The starting design is an antibody Fv modelled against a YolD-like protein from Bacillota, where it sits along a helix and the loop leading into it.

Target: MPIRVRAQRAQMFQSFDSLRGFREIIKQTERIIVPKRELSNDDLELLDRTVHQVQPGMVIKVIYYDKGQYVQFKGKVAKLDFENKKIQIVKKTLDLNDIVEMDIE

Starting design: VH: EVQLVQSGAEVKKPGESLKISCKGSGYDTSIYTVGWVRQMPGKGLEWMGIIFRFLMFTRYSPSFQGQVTISADKSITTAYLQWSSLKASDTAMYYCARYDTFSSSGLDHWGQGTLVTVSS VL: DIVMTQTPLSSPVTLGQPASISCRSSQSLLNSNGKNKLYWLQQRPGQPPRLLIYEASNRASGVPDRFSGSGAGTDFTLKISRVEAEDVGVYYCMQRKSNGETFGGGTKVEIK

This is the structural model for those sequences.
């Protein structure tokens, strides 16, 4: 039961209220806000090419900007809507304008 | 064979509009970006801007922002550079070039150039 | 903006002798992936530019091995080991590190 073991580890961090584990949990809950970085032309060319190659059913990993933070998400592409600049990965729908990195697994 | 073919030379008067083209062939034009470069007579190269077709985004050099429009057709085989009102200082050679960051070689193919002459 | 400075402006060279062209950037061209985003272009008289070297040191397809690129960070060099008549033209360095590209001012190579 690897998933249950991971959940138990997360509960242990919360239940300890220790300086070591607690600092990592506090950082996550404080949600450090970072400025959105402008991509280089080189990064945009790579992203543009990768976006074109993605098809429903592929497993991809993305890094996207969400509410002041960069978030990594991995999953199977369910839907692509280039006209509206949307991509659905599992049940999560993202705006292509917020994606800064995409890798096809 | 990879080719970028530009529209022919233009002789214009100040205040006229102009749209020049760059058509790619011999490769999958849907996956490569195109940029535009100006070369004034007897001068060096100046980057003007680049279009990212699937992100639907165009980035301009600050010197050219608001001065030109870079676009592409719906078939994504042809990129365009256009002016709404030409000036004599727009007299130059204009090149398009293809980027391929996948192979890390970038700018590996260039159009033959379009000479634009703007004079009264 | 990243400023690119080339030296010399003109390099008259005897046929068969080496030429060396320097390019200096106002900021490091080393990106987060460890690549130096520096490119060398050749423009023969009356022709469009041609890619010679990408990412500081890699020869583009069809470029003779007498052309070599070196350097990192802010200082880069293009060398032609033995200049041939067909090497006459203007050479440009170009950066692609930033969200815009910039060129050096060019170096004219000519036979003396």
């Amino acid at each position: 039961m690897p998933i249950r073991v991971r959940a138990q580890r997360a509960q242990m961090f919360q239940s300890f209220d220790s300086l070591r584990g607690f600092r990592e949990i506090i950082k996550q809950t404080e949600r450090i806000i970072v400025p959105k970085r402008e991509l280089s032309n080189d990064d945009l060319e790579l992203l543009d090419r990768t976006v074109h190659q993605v098809q429903p059913g592929m497993v991809i990993k993305v890094i996207y900007y969400d509410k002041g933070q960069y978030v990594q998400f991995k999953g199977k592409v369910a839907k692509l809507d280039f006209e509206n600049k949307k991509i659905q990965i599992v049940k999560k729908t993202l705006d292509l304008n917020d994606i800064v990195e995409m890798d096809i697994e | 064979e990879v080719q970028l073919v530009q529209s022919g030379a233009e002789v214009k008067k100040p205040g006229e509009s102009l749209k020049i083209s760059c058509k790619g062939s011999g490769y999958d034009t849907s996956i490569y970006t195109v940029g535009w470069v100006r070369q004034m007579p007897g001068k060096g190269l100046e980057w003007m801007g680049i279009i990212f077709r699937f992100l639907m985004f165009t980035r301009y050099s600050p010197s050219f922002q608001g001065q030109v429009t870079i676009s592409a057709d719906k078939s994504i085989t042809t990129a365009y550079l256009q002016w709404s009102s030409l000036k004599a200082s727009d007299t130059a050679m204009y090149y398009c070039a293809r980027y391929d960051t996948f192979s890390s070689s970038g700018l590996d193919h260039w159009g033959q150039g379009t000479l634009v002459t703007v004079s009264s | 903006d990243i400023v690119m400075t080339q030296t010399p402006l003109s390099s008259p060279v005897t046929l068969g002798q080496p030429a060396s062209i320097s390019c200096r950037s106002s900021q490091s061209l080393l990106n987060s992936n460890g690549k130096n985003k520096l490119y060398w272009l050749q423009q023969r008289p009356g022709q469009p530019p041609r890619l010679l070297i990408y990412e500081a040191s890699n020869r583009a397809s069809g470029v003779p091995d007498r052309f070599s690129g070196s350097g990192a960070g802010t200082d880069f060099t293009l060398k032609i080991s033995r200049v041939e008549a067909e090497d006459v033209g203007v050479y440009y360095c170009m950066q692609r590190k930033s969200n815009g590209e910039t060129f050096g001012g060019g170096t004219k190579v000519e036979i003396k």

Binder residues carry H: (heavy) or L: (light), target residues have no prefix, and numbering is sequential along each chain. The structures are computed, and every effect reflects a model's assessment of the interface, not a measurement.

In CDR-H2, H:Phe52, H:Phe54, H:Leu55 and H:Phe57 cover the helix between Asn41 and His52, while H:Arg59 reaches the preceding loop. CDR-H3 meets Glu45 and Arg49, and L:Lys37 and L:Arg96 form salt bridges with Asp42.

## Variant 1

What happens to binding with H:Thr33→Asn and H:Arg59→Ile?

Prediction: It gets much weaker. H:Thr33 normally hydrogen-bonds to Glu45, and H:Arg59 to Asn41 and the Leu39 backbone. An isoleucine side chain cannot make such bonds, a plausible cost, but the variant cannot be placed reliably on the target.

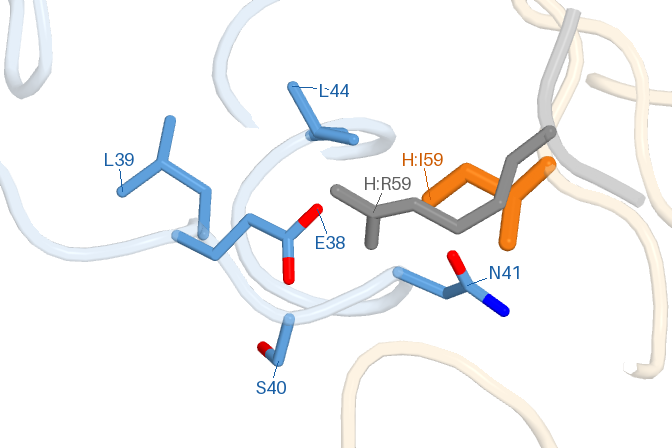
H:Arg59→Ile overlaid on the earlier pose near Leu39 and Asn41, with the old side chain gray, the new one orange and target residues blue. Dashes in these pictures mark polar contacts in a single prediction; the discussion ignores those that don't recur across predictions.

## Variant 2

Do H:Ile31→Gln, H:Arg53→Pro and H:Phe54→Leu help or harm binding?

Prediction: They harm it. H:Gln31 trades packing against Arg49 and His52 for a hydrogen bond to His52. H:Leu54 reaches Val51 and Phe82 but gives up the ring's packing against Asp48, while H:53 only grazes Asp48 either way. The lost packing may outweigh the gains.

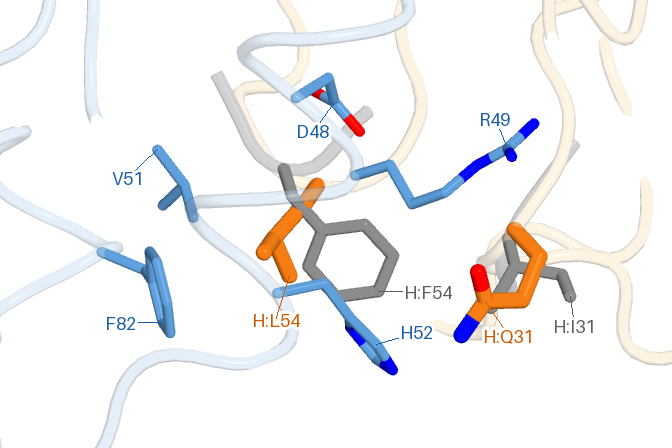
H:Phe54→Leu and H:Ile31→Gln near Asp48, Arg49 and His52, with the old binder overlaid on the new pose.

## Variant 3

Do H:Phe52→Arg and H:Phe57→Ile make a better binder?

Prediction: Yes, and both enter the working design. H:Arg52 covers less of the helix but forms a salt bridge with Asp48. H:Ile57 rests on Lys85 instead of Leu44, and H:Leu55 picks up Phe82 and Leu96. Either charge pairing or repacking could be responsible.

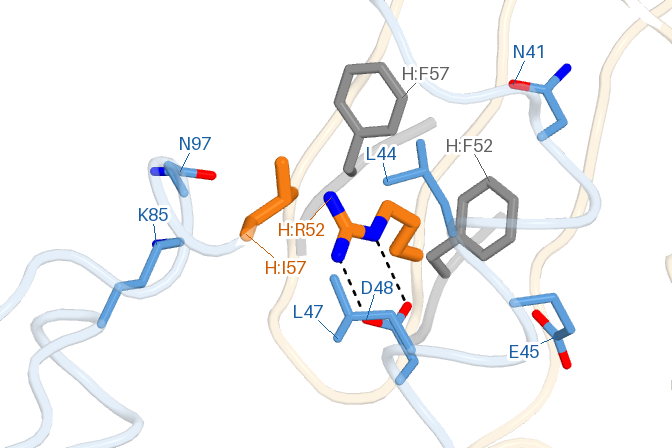
H:Phe52→Arg and H:Phe57→Ile with Leu44, Asp48 and Lys85.

## Variant 4

Where does the variant with H:Arg52→Phe, H:Arg53→Pro and L:Glu101→Tyr land relative to the working design?

Prediction: Above it, so all three are kept. The binder shifts, and the restored H:Phe52 exchanges the salt bridge for packing across Asn41, Leu44, Glu45 and Asp48. H:Pro53 makes little contact. L:Tyr101 preserves the contacts with Asn41 while removing a negative charge, which may suit this acidic surface, though no mutation is tested alone.

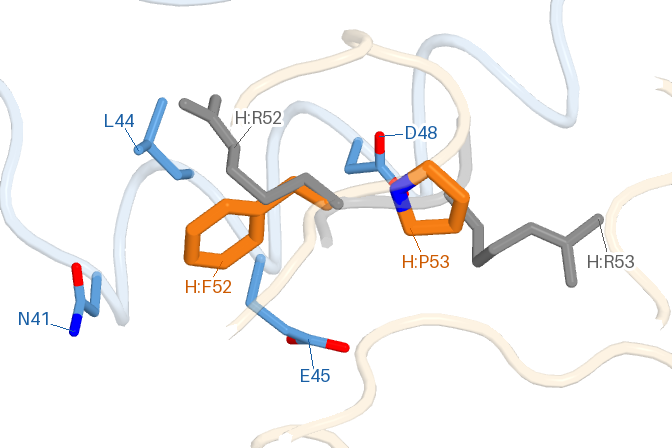
H:Arg52→Phe and H:Arg53→Pro near Leu44, Glu45 and Asp48, with the old binder overlaid on the new pose.

## Variant 5

Is binding gained or reduced with H:Leu55→Arg, L:Lys37→His and L:Tyr101→Ser?

Prediction: Greatly reduced. H:Arg55 finds hydrogen bonds around Asn97 but abandons leucine's contacts with Leu47, Asp48 and Lys85. The light chain loses a salt bridge to Asp42 and tyrosine's hold on Asn41. The new bonds apparently cannot offset losses on both chains.

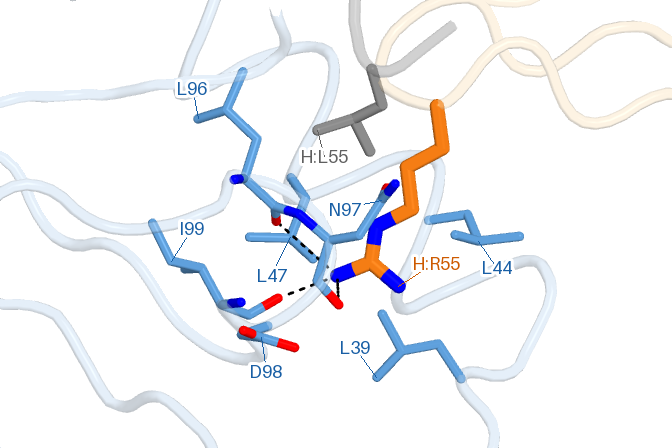
H:Leu55→Arg with Leu44, Leu47 and Asn97.

## Variant 6

Does the variant with H:Phe52→Thr, H:Phe54→Leu and H:Arg59→Tyr bind better or worse than the working design?

Prediction: Far worse, with no dependable pose to inspect. Two aromatic rings leave the helix, along with the arginine that now pairs with Glu38. Any of these losses could matter.

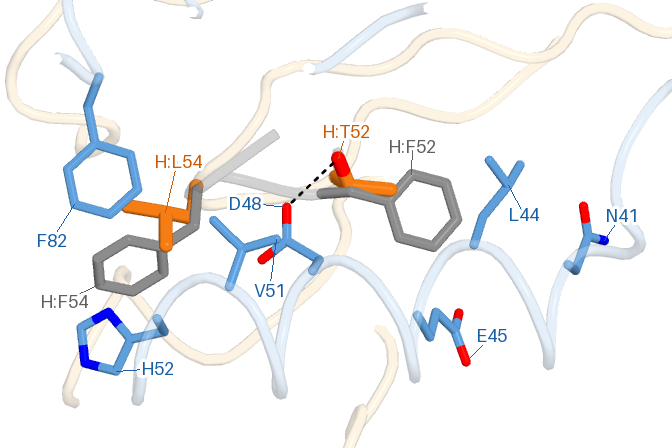
H:Phe54→Leu and H:Phe52→Thr with Leu44, Asp48 and His52.

## Variant 7

What happens to binding if we choose H:Leu55→Phe and L:Tyr101→Arg?

Prediction: It weakens sharply. The binder moves, and H:Phe55 lacks leucine's Leu44 contact and backbone hydrogen bonds to Asp48 and Lys85, perhaps because the ring fits poorly. L:Arg101 leaves Asn41 for a salt bridge with Glu45, so a new charge pair is no guarantee of improvement.

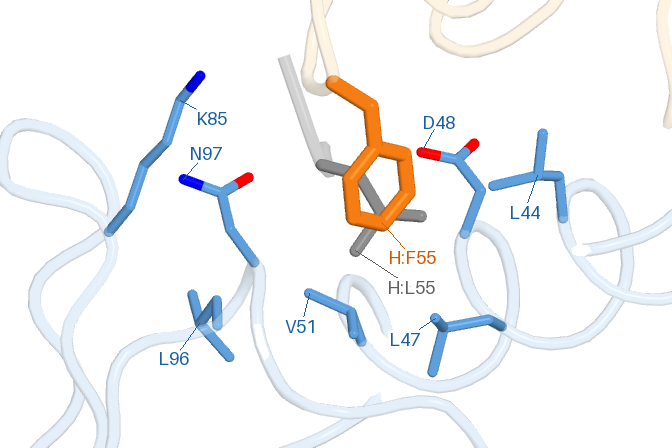
H:Leu55→Phe with Leu44, Leu47, Asp48 and Lys85.

## Variant 8

Does L:Asn99→Lys help or harm binding?

Prediction: Neither, really, and the working design stands. Asparagine hydrogen-bonds to the backbone of Leu39 and Asn41. Lysine gives up those bonds, keeps its own backbone bond to Asn41 and adds a salt bridge with Glu38, seemingly an even trade.

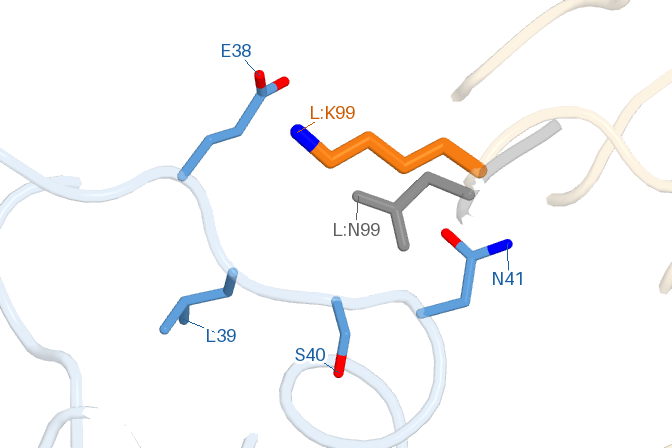
L:Asn99→Lys with Glu38, Leu39 and Asn41.

## Variant 9

Do H:Met56→Trp and H:Phe102→Ile make a better binder?

Prediction: No, it is about the same, and neither is kept. Tryptophan reproduces methionine's packing and backbone bond with Lys85. H:Ile102 largely loses Arg49, while H:Leu55 gains Val51. These effects may be small or may cancel.

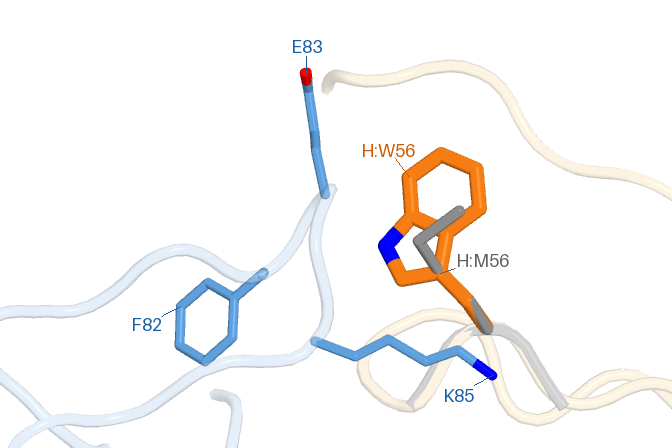
H:Met56→Trp with Phe82, Glu83 and Lys85.

## Variant 10

Where do H:Thr33→His, L:Arg96→Tyr and L:Tyr101→Gln place the variant relative to the working design?

Prediction: Below it. H:His33 adds a hydrogen bond to Asp48, and L:Tyr96 bonds to Asn41 and Glu45 in place of a salt bridge with Asp42. However, L:Gln101 lets go of Asn41, and H:Leu55 and H:Ile57 leave Leu44. Extra polar contacts seem not to repay these losses.

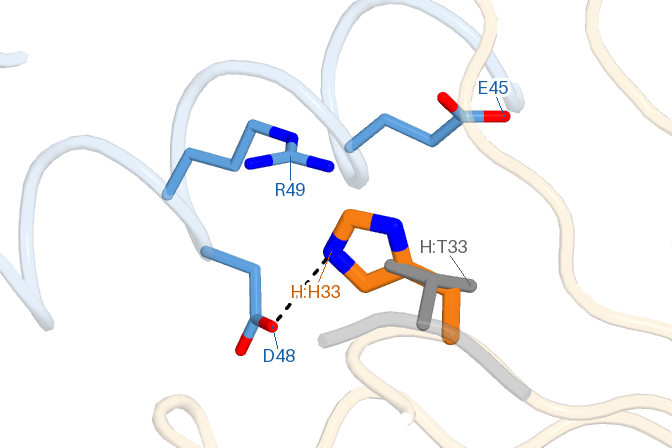
H:Thr33→His with Glu45, Asp48 and Arg49.

## Variant 11

Is binding gained or reduced with H:Arg59→Leu, H:Asp100→Gly and L:Ser98→Thr?

Prediction: Reduced. The short, nonpolar H:Leu59 cannot replace arginine's bonds to Glu38, Leu39 and Asn41, a likely cost. H:Gly100 removes a negative charge near Glu45, but also swaps a salt bridge with Arg49 for a backbone hydrogen bond. L:Thr98 only brushes the target.

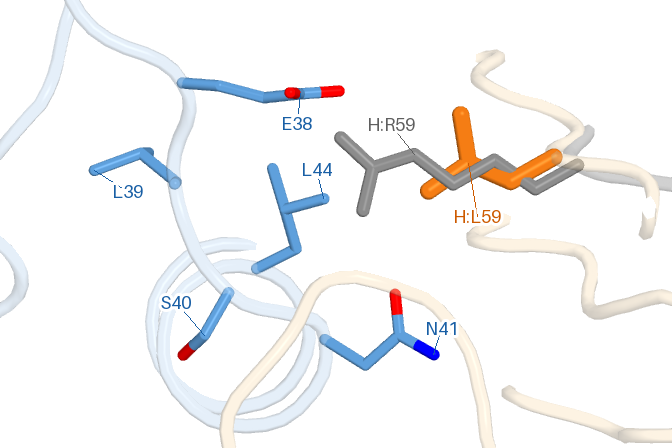
H:Arg59→Leu with Glu38, Leu39 and Asn41.

## Variant 12

Would a variant with H:Arg59→Trp and L:Ser32→Lys bind better or worse than the working design?

Prediction: Worse. Tryptophan lies against Asn41 without arginine's polar bonds, and L:Tyr101 loses Asn41, possibly through crowding. L:Lys32 also drops serine's hydrogen bonds to Asp17, so either mutation may contribute.

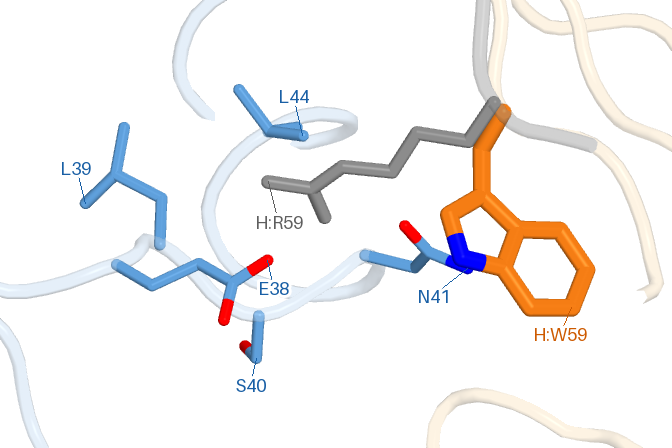
H:Arg59→Trp with Glu38, Leu39 and Asn41.

## Variant 13

What happens to binding with H:Thr33→His, H:Phe52→Asn and H:Leu55→Ile?

Prediction: It falls steeply. The original residues all lie against the helix, with H:Phe52 and H:Leu55 sharing Leu44 and Asp48. Disturbing that nonpolar cover may be the cause, but the new pose is too uncertain to show it.

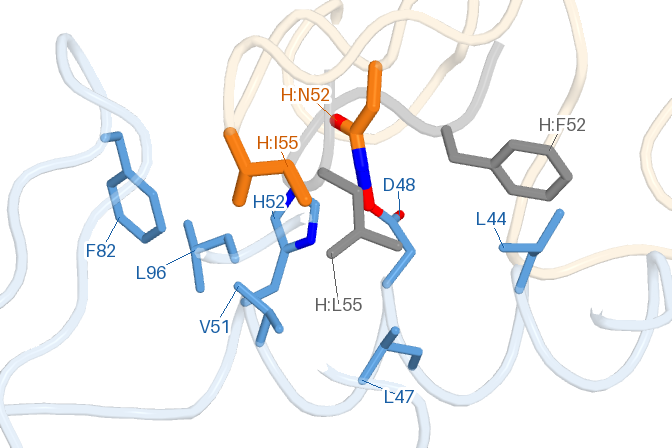
H:Leu55→Ile and H:Phe52→Asn with Leu44, Leu47 and Asp48.

## Variant 14

Do H:Leu55→Gly and H:Phe102→Val help or harm binding?

Prediction: They harm it. Glycine has no side chain to cover Leu44 and Leu47, valine scarcely reaches Arg49, and the binder repositions. Since variant 9 tolerates a similar loss at Arg49, the missing leucine is the likelier cause.

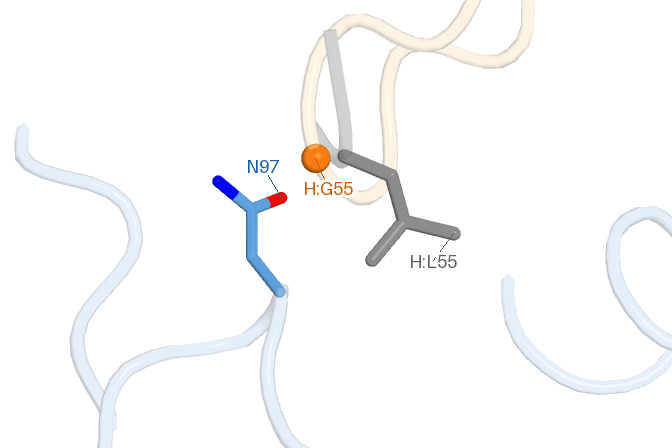
H:Leu55→Gly near Asn97, with the old binder overlaid on the new pose.

## Variant 15

Does H:Met56→Gln make a better binder?

Prediction: Yes, and it is kept. Methionine's contacts with Lys85 give way to a hydrogen bond from glutamine to the Phe82 backbone, and H:Ser30 regains a bond to His52. This lone mutation earns the credit, probably because its amide can donate a hydrogen bond where methionine's side chain cannot.

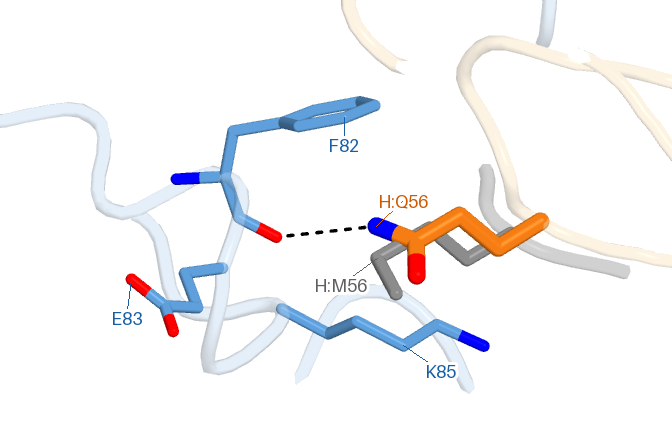
H:Met56→Gln with Phe82, Glu83 and Lys85.

## What this target wants

Variant 15 is the best of the series, predicted to bind far better than the start. It carries H:Arg53→Pro, H:Met56→Gln, H:Phe57→Ile and L:Glu101→Tyr.

Final design: VH: EVQLVQSGAEVKKPGESLKISCKGSGYDTSIYTVGWVRQMPGKGLEWMGIIFPFLQITRYSPSFQGQVTISADKSITTAYLQWSSLKASDTAMYYCARYDTFSSSGLDHWGQGTLVTVSS VL: DIVMTQTPLSSPVTLGQPASISCRSSQSLLNSNGKNKLYWLQQRPGQPPRLLIYEASNRASGVPDRFSGSGAGTDFTLKISRVEAEDVGVYYCMQRKSNGYTFGGGTKVEIK

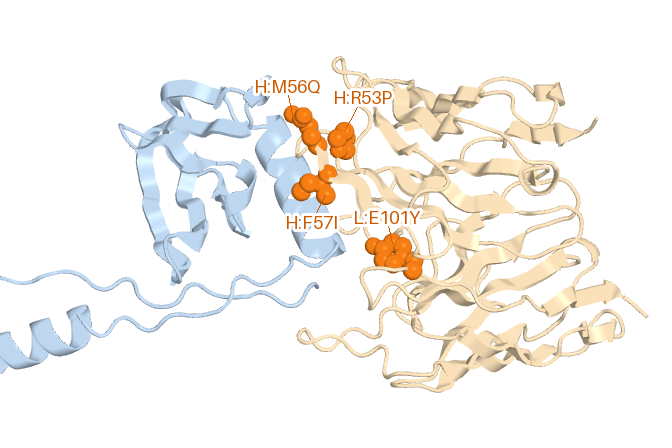
The final complex, with the target pale blue, the binder pale orange and side chains that differ from the start as orange spheres.

The predictions favor nonpolar cover over the helix around Leu44, Leu47 and Asp48, supplied by H:Phe52, H:Phe54, H:Leu55 and H:Ile57, although arginine at H:52 also appears in an improved variant. Around that patch they favor polar partners: H:Arg59 for Glu38 and the loop backbone, L:Tyr101 for Asn41, L:Lys37 for Asp42, and H:Gln56 for the Phe82 backbone. L:99 and H:102 appear more flexible.

Most mutations come in groups, so only the glutamine's benefit is isolated. Still, every variant replacing H:Leu55 or H:Arg59 fares worse, as do both with a small polar residue at H:52. The predictions favor avoiding those changes, and keeping the helix covered over adding polar bonds at its expense.